# Reading an antibody interface with a ferric uptake regulator

The target is a ferric uptake regulator family protein from Butyrivibrio: MSNEFVISLLKDKGFRITKQRKLIIDIILSSDGASCKEIYHKVSAKDKTVGSATVYRMIRLLEDIGVLKHVDMIALQGR

The starting binder is an antibody Fv: VH: EVQLVESGGGLVQPGGSLRLSCAASGFNLSLYNMNWVRQAPGKGLEWVGQIKTLFNDYTTHYAESVKGRFTISRDDSKNSLYLQMNSLKTEDTAVYYCARFGYYDIDTDYWGQGTTVTVSS VL: DIVMTQTPLSLSVTPGQPASISCKSSQSFDENYEPLFLNWVLQKPGQSPQRLIYEATKRDSGVPDRFSGSGSGTDFTLKISRVEAEDVGVYYCMQRYSGATFGQGTKLEIK

Numbering runs sequentially along each chain, not by an antibody scheme. Antibody residues are labelled VH or VL, and unlabelled residues belong to the target. All structures here are computed, and every verdict on binding comes from a prediction about the interface rather than a measurement.

The site is mostly helical. In the starting model, CDR-H1 and CDR-H3 meet the patch formed by Asp12, Lys13 and Phe15. A helix carrying Tyr56, Arg57, Arg60, Leu61 and Asp64 is shared between VH and VL, and CDR-H2 sits just beyond it, near Gly66.

## Contacts around Arg57, Lys13 and Arg60

The first design makes VH Tyr104→Glu in CDR-H3, and predicted binding is weaker. The tyrosine rests against Arg57. Glutamate could in principle pair with that arginine, but the mutant yields no reliable pose. An aromatic face may suit this spot better than a complementary charge.

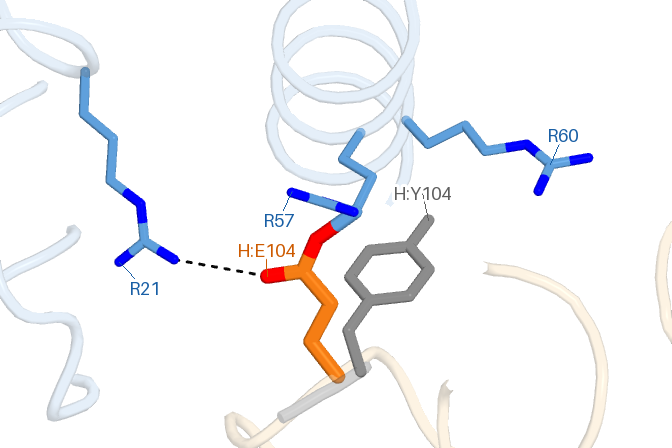
VH Tyr104→Glu, with the old side chain in gray, the new one in orange, and target Arg21, Arg57 and Arg60 in blue. Throughout, dashed lines are the polar contacts of just the one model drawn; the text follows the consensus of the predictions, so the two can differ.

In CDR-H1, VH Leu31→Val is predicted to weaken binding. Leucine lies against Asp12 and Lys13, and its backbone hydrogen-bonds to Lys13. The shorter, β-branched valine may not reach as far, although this complex is too uncertain to show it.

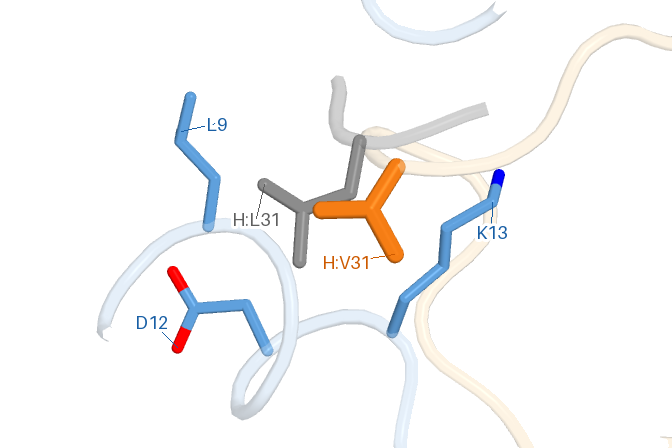
VH Leu31→Val beside target Leu9, Asp12 and Lys13.

The next design combines VH Leu54→Asp in CDR-H2 with VH Tyr104→Lys and VH Ile106→Phe in CDR-H3. The predicted effect is negative. The original residues contact Arg79 (through the leucine's backbone), Arg57 and Phe15, respectively. Lysine near Arg57 could be repelled, but without a trustworthy pose or separate tests, no single mutation can be blamed.

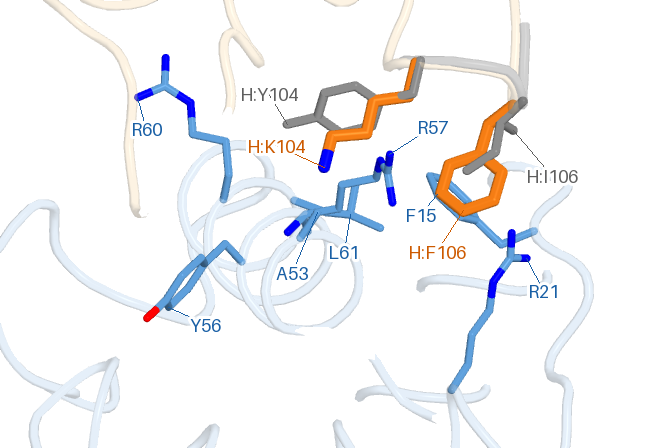
VH Ile106→Phe and VH Tyr104→Lys laid onto the earlier design's pose, near target Phe15, Arg21, Arg57 and Leu61.

With VL Phe37→Trp in CDR-L1, predicted binding is weaker. Phenylalanine sits against Arg60, and the larger indole may not fit there, though the mutant cannot be placed with confidence. The starting antibody remains the best design so far.

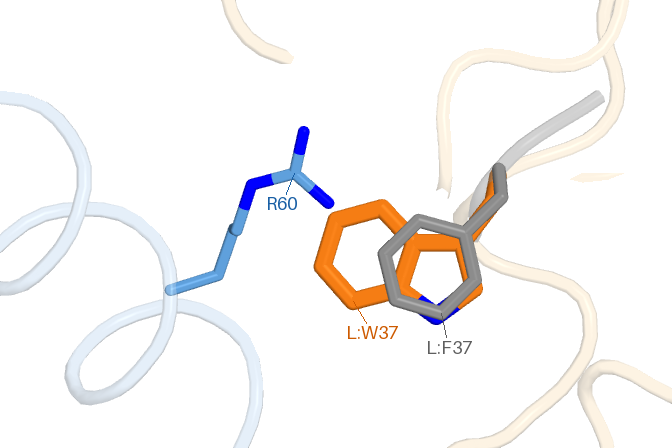
VL Phe37→Trp next to target Arg60.

## Lys13 and the helix end at Ile65

VH Tyr32→Phe, in CDR-H1, is predicted to strengthen binding and is carried forward. The ring contacts Lys13 with or without its hydroxyl, suggesting that the polar group is dispensable. Elsewhere, VH Tyr103 gains Ile65 and VL Leu36 gains Arg60, while VH Leu31 loses its packing with Lys13. The benefit may come from this resettling, since the ring's own contact does not explain it.

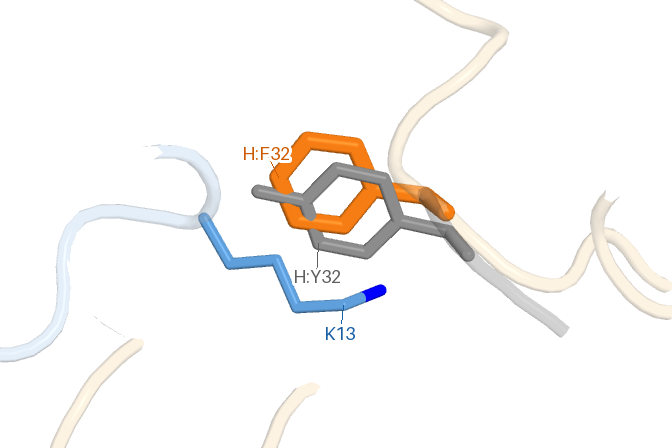
VH Tyr32→Phe next to target Lys13.

On that background, VH Asp107→Leu in CDR-H3 has a negative predicted effect and is dropped. Aspartate has no consistent partner on the target, and leucine only grazes Lys13. VH Tyr103 gains a hydrogen bond to Asp64, but VH Tyr104 leaves Leu61, and VL Leu36 shifts from Arg60 to Tyr56. The added hydrophobic side chain seems to find little to bury itself against.

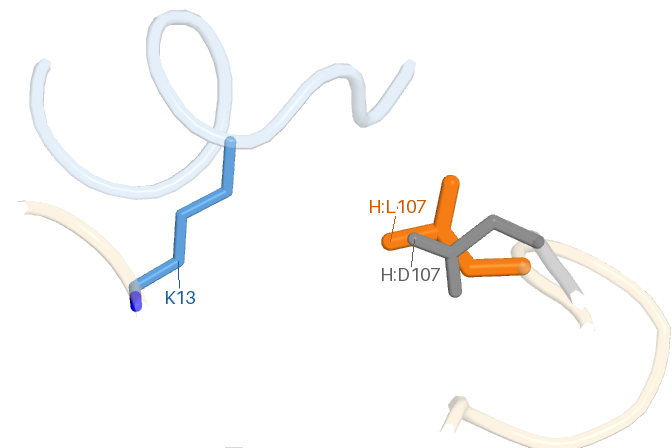
VH Asp107→Leu near target Lys13.

VH Thr53→Tyr and VH Phe55→Leu in CDR-H2 come together with VL Tyr97→Phe in CDR-L3. Predicted binding is stronger, and all three enter the best design so far. Where threonine makes no lasting contact, VH Tyr53 reaches Lys13 and Ile65 and hydrogen-bonds to the Ile65 backbone. VH Leu55 keeps Met1 and Gly66 but gives up Phe5, Leu9, Val67 and Arg79. VL Phe97 loses the tyrosine's contact with His70 and only brushes Arg60.

Among other shifts, VH Phe32 gains Phe15 and VH Tyr103 hydrogen-bonds to Asp64. The new tyrosine, which bridges two parts of the site, is a plausible source of the improvement, but this design does not separate the three mutations.

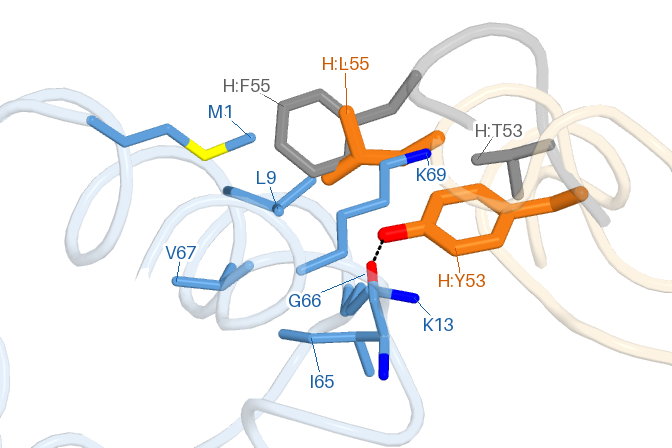
VH Phe55→Leu and VH Thr53→Tyr among target residues including Met1, Lys13, Ile65 and Gly66.

Together, VH Asn56→Asp in CDR-H2, VH Tyr104→Leu in CDR-H3 and VL Glu31→Gln in CDR-L1 are predicted to weaken binding. VH position 56 still skims Asp64, Ile65 and Gly66, VH Leu104 still meets Arg57, and VL position 31 has no stable contact either way. However, VH Phe32 loses Phe15 and VH Tyr103 loses its bond to Asp64. An acid near Asp64 or the missing aromatic ring could each contribute.

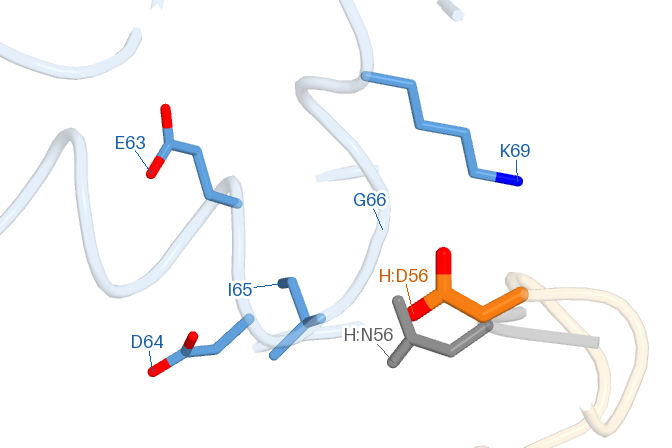
VH Asn56→Asp beside target Glu63, Asp64, Ile65, Gly66 and Lys69.

Another design joins VH Asn56→Phe to VL Leu36→Glu in CDR-L1 and VL Glu55→Val in CDR-L2, and the predicted effect is negative. Phenylalanine settles against Asp64, Ile65 and Gly66 more fully than asparagine does. Meanwhile, VL position 36 loses Tyr56, and valine cannot replace the salt bridge from VL Glu55 to Arg57. These losses may outweigh the extra packing. Neither this set nor the previous one is kept.

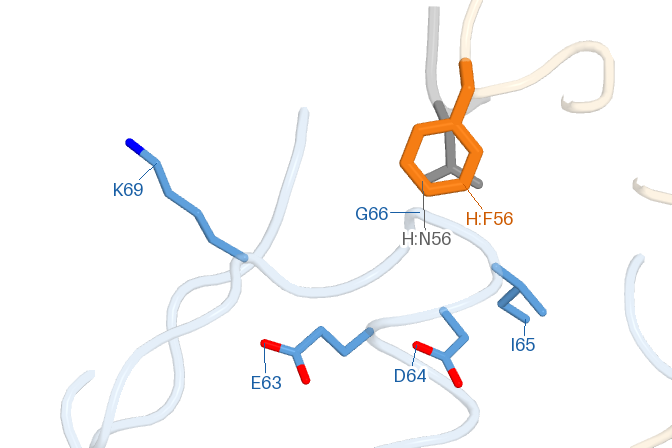
VH Asn56→Phe beside target Glu63, Asp64, Ile65, Gly66 and Lys69.

## Asp64 and the surface at Phe15 and Leu61

VH Tyr103→Phe, in CDR-H3, is predicted to weaken binding. Tyrosine lies across Phe15, Leu61, Asp64 and Ile65 and hydrogen-bonds to Asp64. Phenylalanine retains only the packing with Leu61 and Asp64. VH Phe32 and VH Asp107 also lose Phe15, and VH Ile106 loses Arg21. Unlike the hydroxyl at VH position 32, this one appears to hold its ring and neighbours in place, and the tyrosine stays.

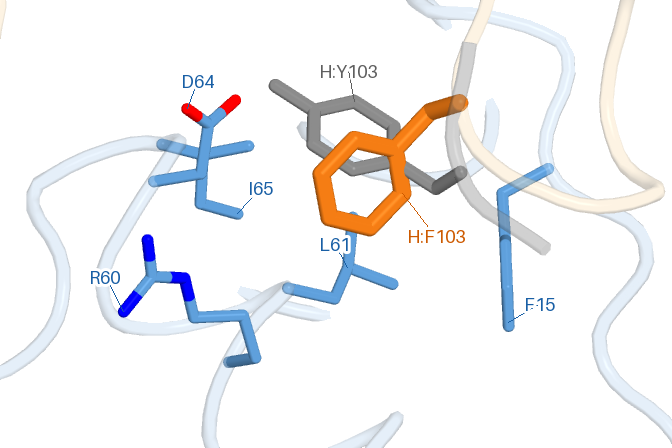
VH Tyr103→Phe among target Phe15, Arg60, Leu61, Asp64 and Ile65.

For VH Asn33→His in CDR-H1, the predicted effect is positive. Asparagine is by now only in glancing contact with Asp64, whereas histidine hydrogen-bonds to both its backbone and its side chain. Imidazole reaches slightly farther and can donate or accept hydrogen bonds, which probably suits this position. The mutation joins the best design so far.

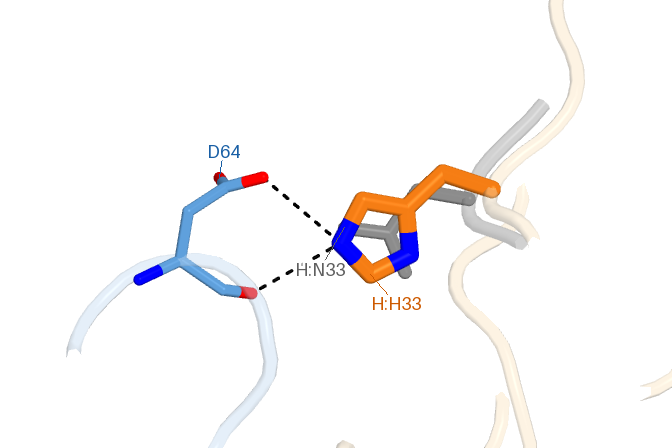
VH Asn33→His next to target Asp64.

When VH Tyr103→Phe is combined with VH Ile106→Arg and, in CDR-L1, VL Asn32→Ser, predicted binding is much weaker. VH Phe103 picks up Arg60 but loses Phe15 and the hydrogen bond to Asp64. VH position 106 trades packing with Phe15 and Arg21 for a positive charge near Arg16, where repulsion is likely. The smaller serine hardly reaches Tyr56, which the asparagine rests against. All three mutations could contribute.

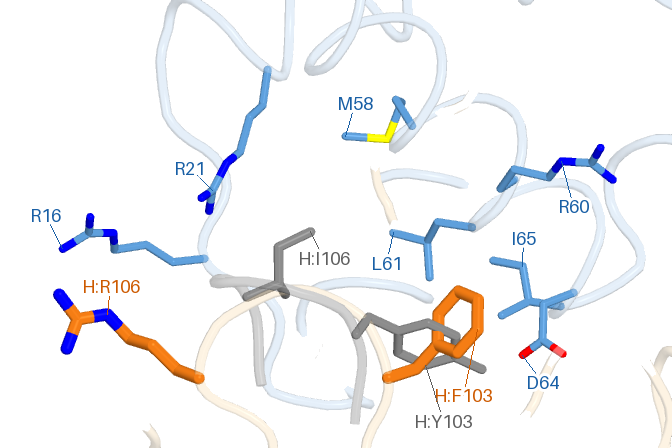
VH Tyr103→Phe and VH Ile106→Arg with target residues including Arg16, Arg21, Arg60, Leu61 and Asp64.

Made alone in the design carrying VH His33, VH Tyr103→Phe has a negative predicted effect. The ring again loses Phe15 and the Asp64 hydrogen bond, and its neighbours again let go of Phe15 and Arg21. The penalty is smaller than in the triple mutant, suggesting that one or both of the other mutations add to the harm there.

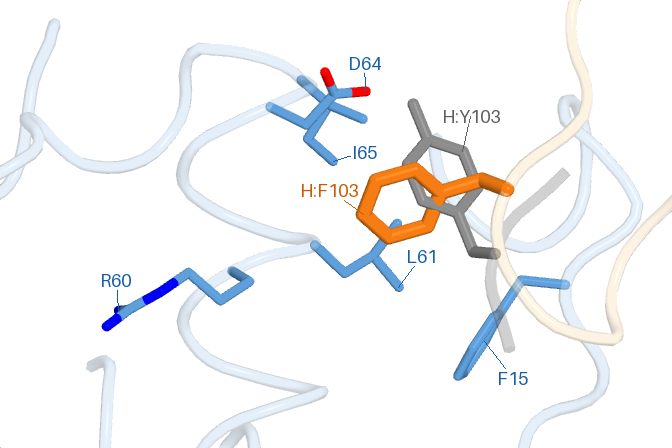
VH Tyr103→Phe with target Phe15, Arg60, Leu61, Asp64 and Ile65.

## The backbone from Arg60 to Gly66

VH Tyr53→Met, in CDR-H2, is predicted to weaken binding greatly. Methionine keeps Ile65 but loses Lys13 and the hydrogen bond to the Ile65 backbone. Nearby, VH Leu55 leaves Gly66, and VH Asn56 loses a bond to the Asp64 backbone. This single mutation shows that the tyrosine matters in the model, probably because its rigid ring and polar tip brace the loop.

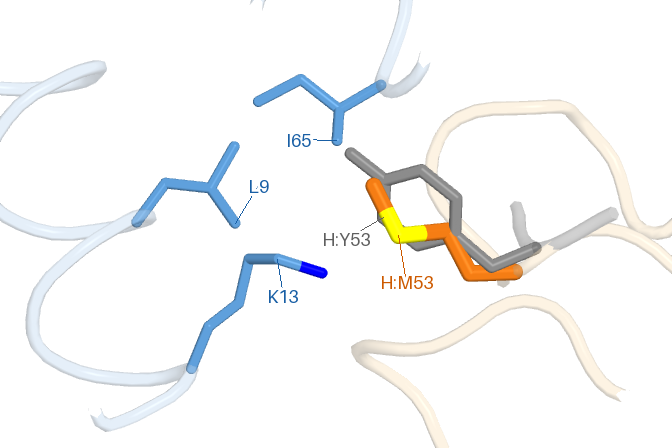
VH Tyr53→Met near target Leu9, Lys13 and Ile65.

With VH Tyr103→Arg, predicted binding is far weaker. Arginine keeps Phe15 and Leu61, but despite its charge it does not pair with Asp64, bonding instead to the Arg60 backbone. VH Phe32 and VH Asp107 lose Phe15, as they do with phenylalanine here. Both replacements point to a need for tyrosine's particular placement of ring and hydroxyl.

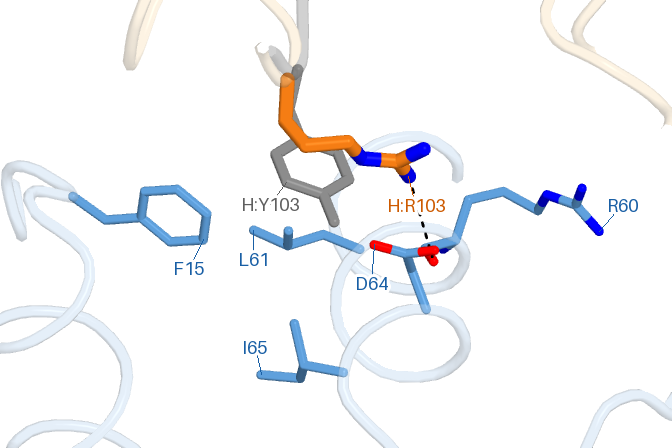
VH Tyr103→Arg among target Phe15, Arg60, Leu61, Asp64 and Ile65.

A design with VH His33→Thr, VH Asn56→His and VL Leu36→Ile has a strongly negative predicted effect. Threonine loses the hydrogen bonds to Asp64, and isoleucine loses the leucine's contact with Arg57. VH His56 keeps the bond to the Asp64 backbone, bonds to the Gly66 backbone too, and packs along that stretch. Yet VH Tyr53 loses Lys13 and VH Leu55 loses Met1. Local gains seem unable to offset the losses, whose individual costs remain unknown.

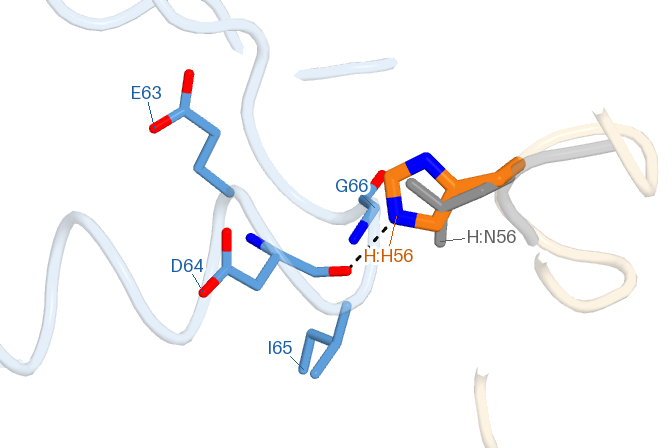
VH Asn56→His beside target Glu63, Asp64, Ile65 and Gly66.

## The whole interface

The best design overall is: VH: EVQLVESGGGLVQPGGSLRLSCAASGFNLSLFHMNWVRQAPGKGLEWVGQIKYLLNDYTTHYAESVKGRFTISRDDSKNSLYLQMNSLKTEDTAVYYCARFGYYDIDTDYWGQGTTVTVSS VL: DIVMTQTPLSLSVTPGQPASISCKSSQSFDENYEPLFLNWVLQKPGQSPQRLIYEATKRDSGVPDRFSGSGSGTDFTLKISRVEAEDVGVYYCMQRFSGATFGQGTKLEIK

It carries VH Tyr32→Phe, VH Asn33→His, VH Thr53→Tyr, VH Phe55→Leu and VL Tyr97→Phe. Its predicted binding is much stronger than that of the starting antibody, and its interface is modelled with moderate confidence.

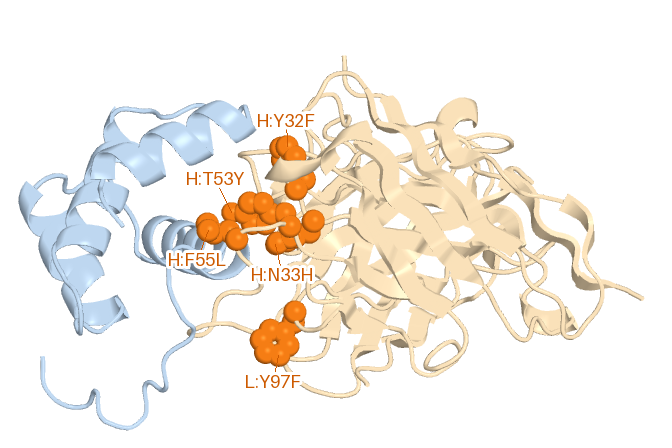
The final complex, with the target in pale blue, the antibody in pale orange and the side chains that differ from the start as orange spheres.

Against this target, the predictions favor rings that also hydrogen-bond around Asp64 and Ile65. The clearest cases are tyrosine at VH 53, spanning Lys13 and Ile65, tyrosine at VH 103, linking Phe15 and Leu61 to Asp64, and histidine at VH 33, engaging Asp64. Beside Lys13, they prefer phenylalanine at VH 32 and leucine at VH 31.

Along the arginine-bearing helix, they favor keeping VH Tyr104 on Arg57 and VL Phe37 on Arg60. The VL Glu55 salt bridge and the hydrophobic VH Ile106 also look useful, though that evidence comes only from combined mutations. The predictions discourage replacing the key tyrosines, even with a seemingly complementary charge, and putting leucine at VH 107. More tentatively, they argue against positive charge near Arg16 and against gaining contacts at VH 56 while giving up established ones elsewhere.